# Shaping a minibinder against the arsenate-mycothiol transferase ArsC2

The binder covered a largely helical surface near the C-terminus of ArsC2 from Clostridiaceae, where a hydrophobic patch lay among polar and acidic side chains. Its second and third helices, and the loop between them, faced this patch.

Target sequence: MEKKVLFLCSQNAARSQMAEAILNIKGKGRFIAYSAGLNPASKIDSFAIEAMKRDDIDISCKKPKAFMEFGNVNFDFIITLCDKAINECPNCSIDTVTVHWGITDPINFKGTDEEKLESYIKIKKDIMTRINVFLSIPIGKLNKLSLETNMQELENLLNLSLI

Starting binder: RFSRKARELLEEIKRARKRAKPKTKKAFSRLLRFIERLAKISDSDKFIKILREILDYIKEKDEEASQ

This is the structural model for those sequences.
Amino acid sequence: MEKKVLFLCSQNAARSQMAEAILNIKGKGRFIAYSAGLNPASKIDSFAIEAMKRDDIDISCKKPKAFMEFGNVNFDFIITLCDKAINECPNCSIDTVTVHWGITDPINFKGTDEEKLESYIKIKKDIMTRINVFLSIPIGKLNKLSLETNMQELENLLNLSLI
Amino acid sequence: RFSRKARELLEEIKRARKRAKPKTKKAFSRLLRFIERLAKISDSDKFIKILREILDYIKEKDEEASQ
């Protein structure tokens, strides 16, 4: 049975939408990805749509969703993409693996439309790297604590190159 | 302990560290310290894939910092 993964960010308009789409494609047969926001936007970000088009992935019909809309869905993984989302799953299953991927919010980048799009493409690539690493983790051989420990250490390694 | 493929990749990481700019040498040093732990938890093939992804990412960020 496929593992359920929730990507959680603030608005569910860009980062988590891109992560959901990428994992659903690359992890097909192993994972089912979902996404939500703490304070969902009214619509998906147009630069995120355009960035994903570069990979022939259409997210234009997706809508931002609140985490509360999933009710009692038992997620195997919850991956937070913004600092405000850390620990926002009170009373999740004791077996749910929670991990934080600190992904810069591209919404506040300044510049021309082309420069803004380029920033979204870079964020998409940062997400892609983390998903590629995630797909290589032997999740069937590790318990929750080991998964959380090793996923966080891998994230720390990736983030160290940004400091 | 390490397979031939893993040892070859370890040497590639060491060479990349020697050539890296000062700000990215720290990332390579941390990766080298972490390798023993990763090897204990992963299959050889999956371990190599993780190392390759991290190595390529750090190299790309080091090149971007030059621009």

All structures and binding effects described here came from computation rather than measurement. Each step was compared with the working design, the best so far, and its mutations were carried forward only where stated. Mutated residues belong to the binder, and residues numbered above 67 to the target.

## 1. Position 54

The first step put lysine in place of Ile54, a third-helix residue that grazed Val133, Leu154, Leu157 and Leu158. The mutation was predicted to be harmful. No reliable binding pose emerged, probably because a charge was poorly accommodated among these hydrocarbon side chains.

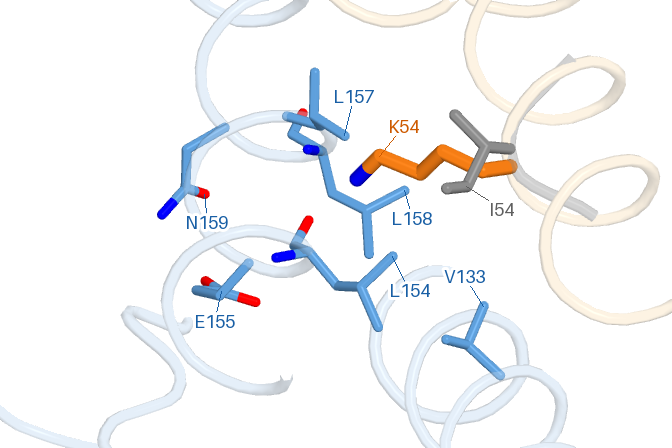
Lysine (orange) in place of Ile54 (gray), overlaid on the earlier pose, with target residues including Val133, Leu154 and Leu157 in blue. Each close-up shows one of several predicted models, with close polar atoms joined by dashes; the text follows the consensus of the predictions, so the two can differ.

## 2. Position 50

One turn away, arginine was tried in place of Ile50, which rested against Ser136 and Ile137. This was predicted to be harmful, and the binder's placement became uncertain. A long, charged side chain may not have fitted there.

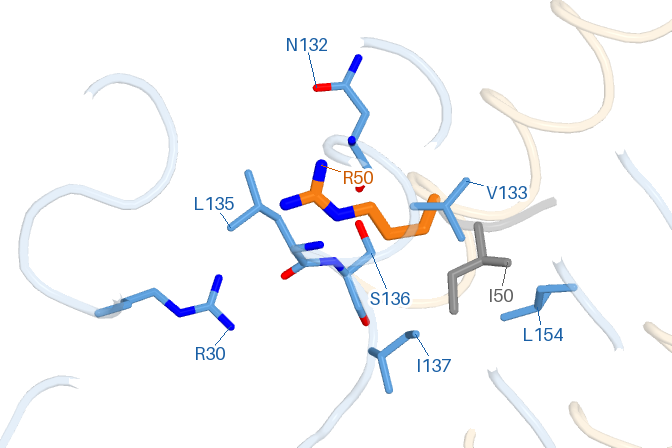
Arginine in place of Ile50, overlaid on the earlier pose near Val133, Ser136 and Ile137.

## 3. Positions 30, 34 and 50

This step combined alanine in place of Arg30, lysine in place of Phe34 and asparagine in place of Ile50. On the second helix, Arg30 had touched Leu157 and Leu160, while Phe34 covered Glu153, Leu154 and Leu157. The set was predicted to be harmful, leaving no dependable pose. Lost hydrophobic cover was a plausible cause, though no mutation could be singled out.

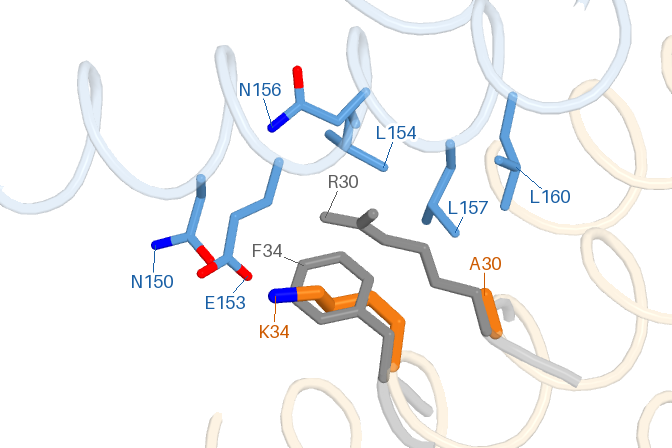
Lysine in place of Phe34 and alanine in place of Arg30, overlaid on the earlier pose near Glu153, Leu154 and Leu157.

## 4. Positions 50 and 57

Alanine in place of Ile50 accompanied phenylalanine in place of Tyr57, a third-helix residue that hydrogen-bonded to Asp126 and lay against Thr129 and Leu158. The prediction was that the pair would be harmful. The complex was not reliably placed; removing the hydrogen-bonding hydroxyl may have contributed.

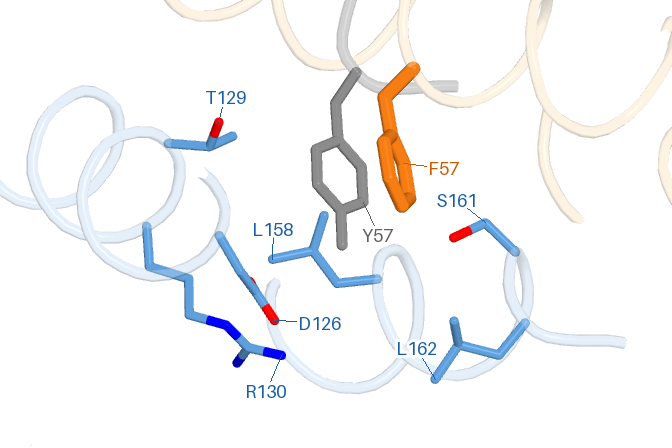
Phenylalanine in place of Tyr57, beside Asp126, Thr129 and Leu158.

## 5. Positions 26 and 53

Next came isoleucine in place of Lys26, which had no lasting target contact, and glycine in place of Glu53, which leaned on Asn132 and Val133. Together they were predicted to be very harmful, with no convincing pose. Glycine removed a contacting side chain and may also have loosened the third helix.

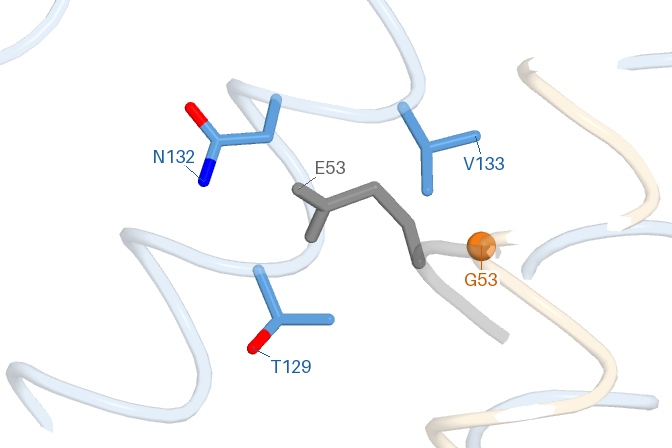
Glycine in place of Glu53, near Thr129, Asn132 and Val133.

## 6. Positions 30, 37 and 50

Asparagine in place of Arg30 and alanine in place of Ile50 were joined by serine in place of Arg37, the second helix's salt-bridge partner for Glu153. This combination was predicted to be harmful. The binding arrangement was unresolved, perhaps partly because serine could not pair with the target's acid as arginine had.

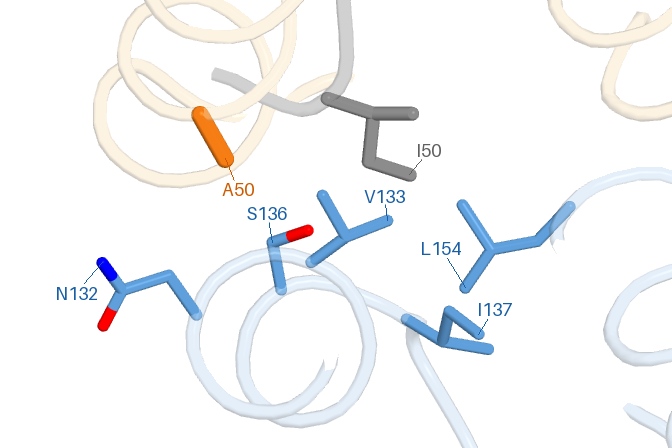
Alanine in place of Ile50, near Val133, Ser136 and Ile137.

## 7. Positions 24, 38 and 46

This step introduced valine in place of Thr24, tyrosine in place of Leu38 and aspartate in place of Lys46. Thr24 had no regular target contact, Leu38 touched Leu154, and Lys46 sat against Ser136, close to the target's own Arg30.

The trio was predicted to be helpful and entered the working design. Val24 stayed off the interface, Tyr38 brushed Asn150, and Asp46 kept the Ser136 contact. Ile54 settled onto Leu157, while Ala27 left Leu160. Relief of the repulsion between Lys46 and the target's arginine was a likely contributor, although it was not tested alone.

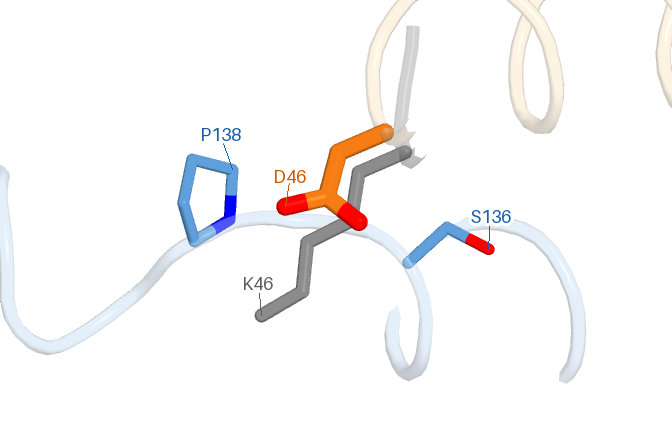
Aspartate in place of Lys46, beside Ser136 and Pro138.

## 8. Positions 50 and 54

Leucine in place of Ile50 was paired with asparagine in place of Ile54. The former isoleucine now contacted Val133, Ser136, Ile137 and Leu154, and the latter Leu157 and Leu158. These mutations were predicted to be strongly harmful and gave no trustworthy pose. As with lysine earlier, a polar residue at 54 probably suited the leucines badly.

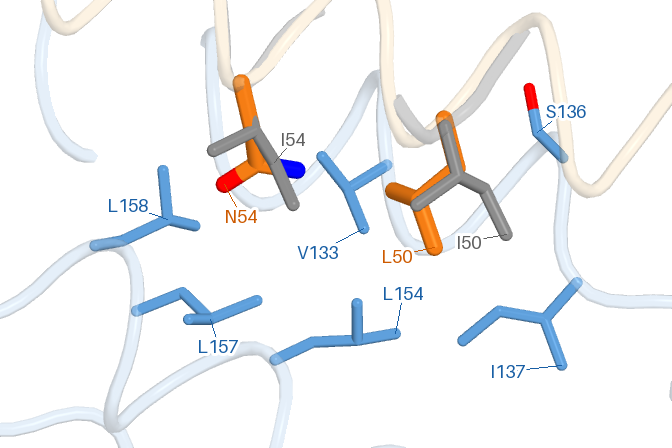
Leucine in place of Ile50 and asparagine in place of Ile54, overlaid on the earlier pose near Val133, Ile137 and Leu157.

## 9. Positions 31, 34 and 49

The mutations were tryptophan in place of Leu31, histidine in place of Phe34 and arginine in place of Lys49. Leu31 had lightly touched Leu157, and Lys49 Ser136, while Phe34 still spanned Glu153, Leu154 and Leu157. Their joint effect was predicted to be very harmful, and the binder found no settled position. Crowding by tryptophan or the polarity of histidine could have been responsible.

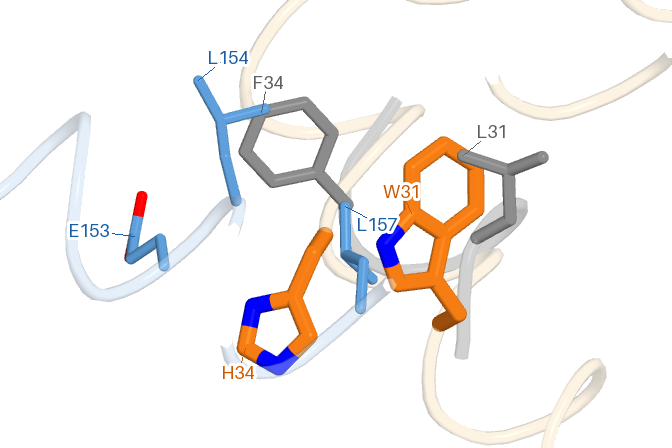
Histidine in place of Phe34 and tryptophan in place of Leu31, overlaid on the earlier pose beside Glu153, Leu154 and Leu157.

## 10. Positions 34, 50 and 57

Valine in place of Phe34, alanine in place of Ile50 and histidine in place of Tyr57 shortened residues facing Leu154, Ile137 and Asp126, respectively. The step was predicted to be harmful. Val34 only skimmed the ring's former partners, and Ala50 retained just Val133. His57 touched Leu158 and hydrogen-bonded to its backbone, but the salt bridge from Lys61 to Asp126 disappeared. Thinner packing may explain the loss.

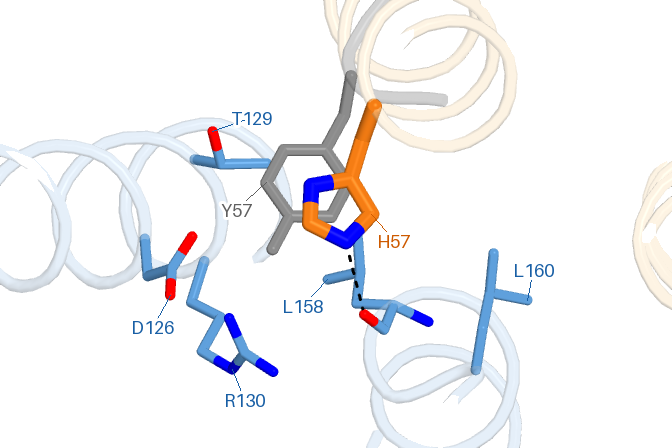
Histidine in place of Tyr57, near Asp126, Thr129 and Leu158.

## 11. Positions 42 and 57

Tyrosine in place of Ser42, a loop residue without a stable target contact, accompanied histidine in place of Tyr57, which was bonded to Asp126. Predicted to be helpful, both joined the working design. Tyr42 lay against Pro138 and hydrogen-bonded to Asn150, while His57 again bonded to the Leu158 backbone. Arg37 and Tyr38 gained packing on Glu153 and Asn150, respectively. The longer loop side chain apparently reached unused surface.

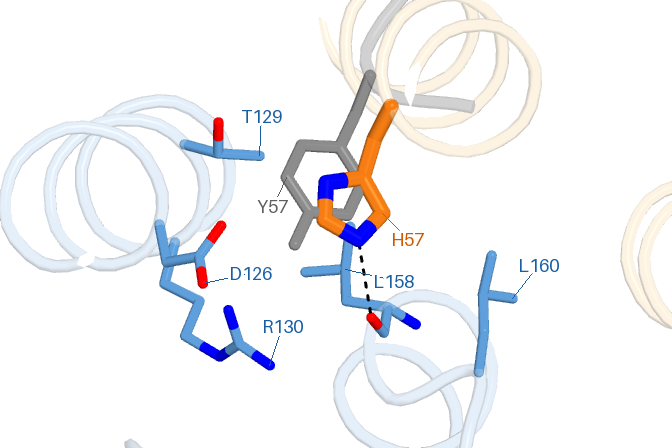
Histidine in place of Tyr57, with Asp126, Leu158 and Leu160.

## 12. Positions 30 and 42

Valine in place of the binder's Arg30, then bonded to the Leu162 backbone, came with isoleucine in place of Tyr42, the partner of Pro138 and Asn150. The pair was predicted to be severely harmful. Val30 met Leu157 and Leu160, but Ile42 held no contact, and Tyr38 lost a hydrogen bond to Glu153. The new hydrophobic contacts seemingly could not compensate.

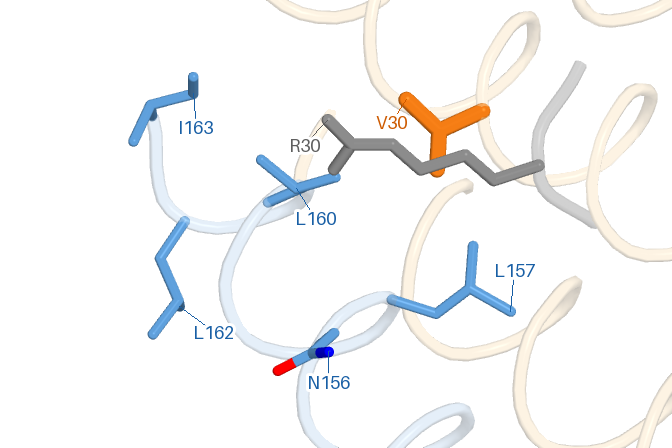
Valine in place of Arg30, near Leu157, Leu160 and Leu162.

## 13. Position 42

Valine in place of Tyr42 changed only the residue linking Pro138 and Asn150. Even alone, it was predicted to be very harmful. Val42 fell out of contact, Arg37 stopped packing on Glu153, and Asp46 left Ser136. This isolated the value of tyrosine, whose reach and hydroxyl probably both mattered.

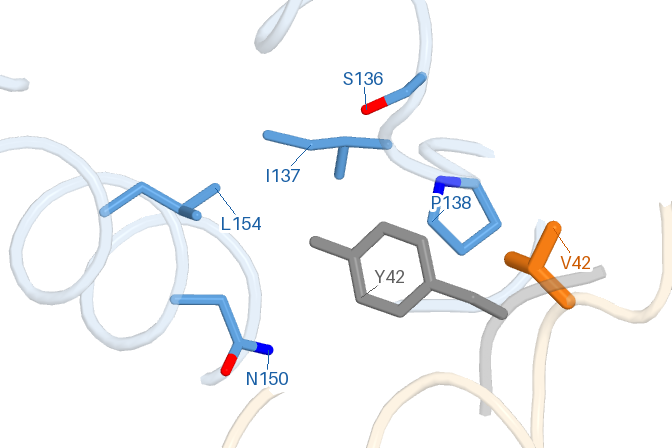
Valine in place of Tyr42, near Ile137, Pro138 and Asn150.

## 14. Positions 31, 38 and 54

This step used valine in place of Leu31, glutamate in place of Tyr38 and asparagine in place of Ile54. Leu31 and Ile54 had both touched Leu157; Tyr38 lay along Asn150 and Glu153, hydrogen-bonding to the latter. The set was predicted to be highly harmful, without a credible pose. Glutamate may have repelled Glu153 while the other mutations weakened the cover over Leu157.

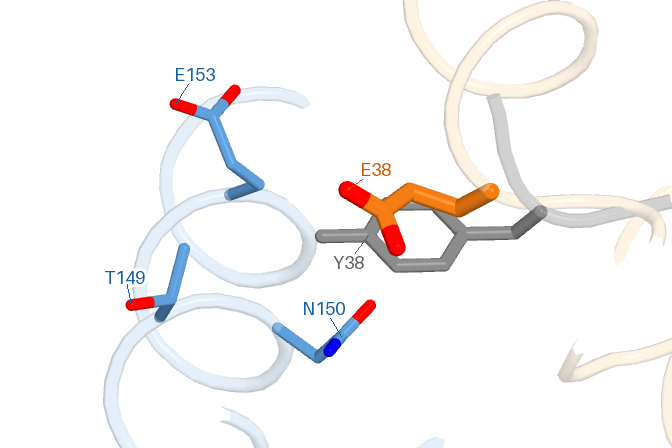
Glutamate in place of Tyr38, beside Thr149, Asn150 and Glu153.

## 15. Positions 34 and 41

Valine in place of Phe34, over the leucine patch, was combined with leucine in place of Ile41, whose backbone hydrogen-bonded to Lys141. The outcome was predicted to be very harmful. Val34 reached only Glu153, and Leu41 lost its bond, merely brushing Leu142 and Asn150. Valine again appeared too short, although the loop mutation may have shared the cost.

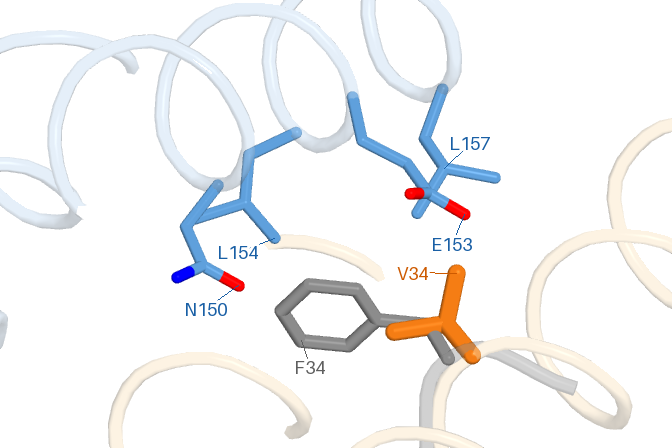
Valine in place of Phe34, near Glu153, Leu154 and Leu157.

## 16. Position 50

Alanine in place of Ile50, which now touched Val133 and Ser136, was tried alone. It was predicted to be helpful and was retained in the working design. Ala50 scarcely met those residues, but Tyr42 gained Ser136 and Ile137, and the Asp46 backbone hydrogen-bonded to Ser136. The smaller side chain probably let its neighbours approach. Earlier steps containing this alanine had lacked Tyr42 and carried other mutations, which may explain their different outcomes.

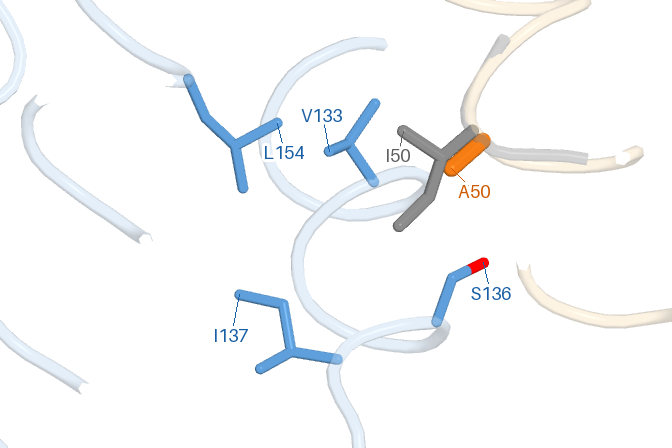
Alanine in place of Ile50, beside Val133, Ser136 and Ile137.

## 17. Positions 26 and 53

Proline in place of Lys26, now touching Ile163, accompanied leucine in place of Glu53, which contacted Val133 and hydrogen-bonded to Asn132. The pair was predicted to be harmless, but offered no clear gain and was not kept. Pro26 lost contact, Leu53 packed without the hydrogen bond, and Ile54 gained Val133. Gains and losses may have balanced.

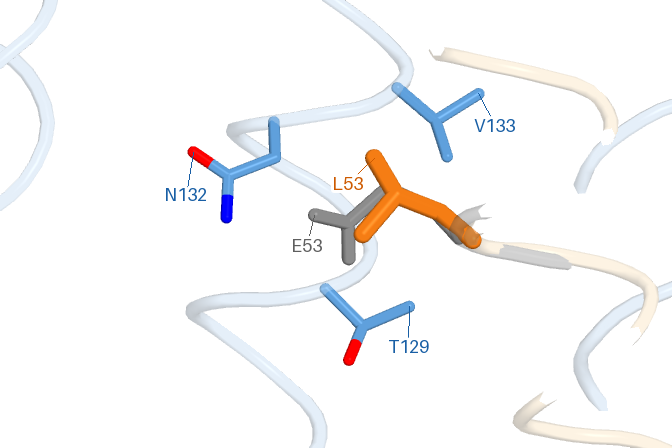
Leucine in place of Glu53, near Thr129, Asn132 and Val133.

## 18. Position 1

Serine was put in place of Arg1, which had no persistent target contact. The mutation was predicted to be neutral and was not adopted. Serine likewise stayed clear of the target, consistent with the unchanged outcome.

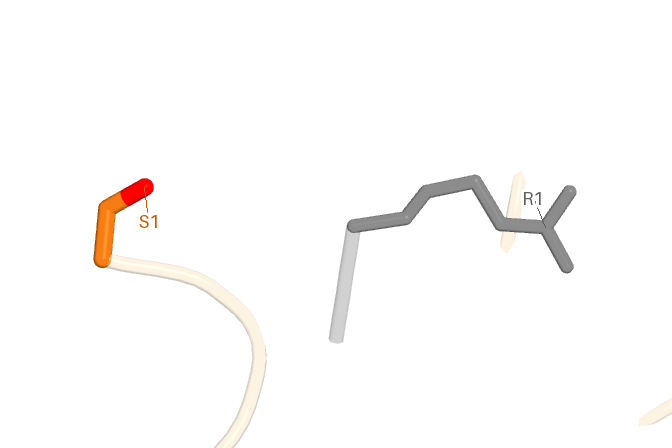
Serine in place of Arg1, with the old binder overlaid on the new pose and no target residue near enough to draw.

## What the predictions favored

The best design was that of step 16, carrying Val24, Tyr38, Tyr42, Asp46, Ala50 and His57. It was predicted to be far better than the start, with a confidently modelled interface.

Final binder: RFSRKARELLEEIKRARKRAKPKVKKAFSRLLRFIERYAKIYDSDDFIKALREILDHIKEKDEEASQ

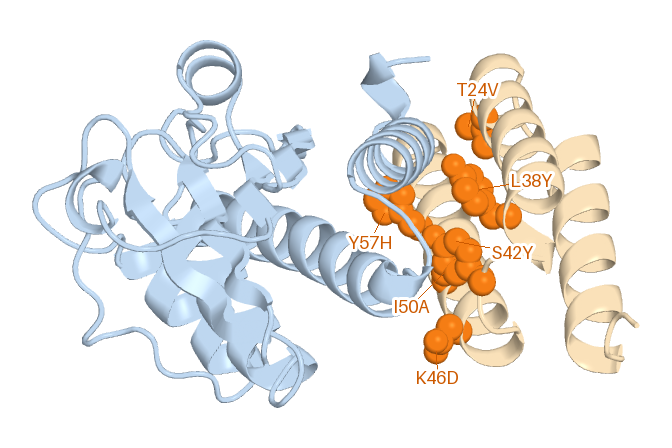
The final complex, with the target pale blue, the binder pale orange and side chains that differ from the start as orange spheres.

The predictions favored hydrophobic cover for the target's Leu154 and Leu157, supplied by a large ring at 34 and aliphatic residues at 31 and 54. Tyrosine at 42, spanning Pro138 and Asn150, had the clearest individual support, and with it present, position 50 was better as alanine than isoleucine.

Around this core, the favored design matched the target's acids, with Arg37 and Tyr38 at Glu153 and Lys61 at Asp126. It also held the target through the Ile41 backbone, His57 and an acidic residue at 46, though none was tested singly. Position 53 tolerated glutamate or leucine.

Single mutations argued against lysine at 54, arginine at 50 and valine at 42. Combined mutations suggested, less firmly, avoiding small or polar residues at 34, asparagine at 54, glycine at 53 and an acid at 38.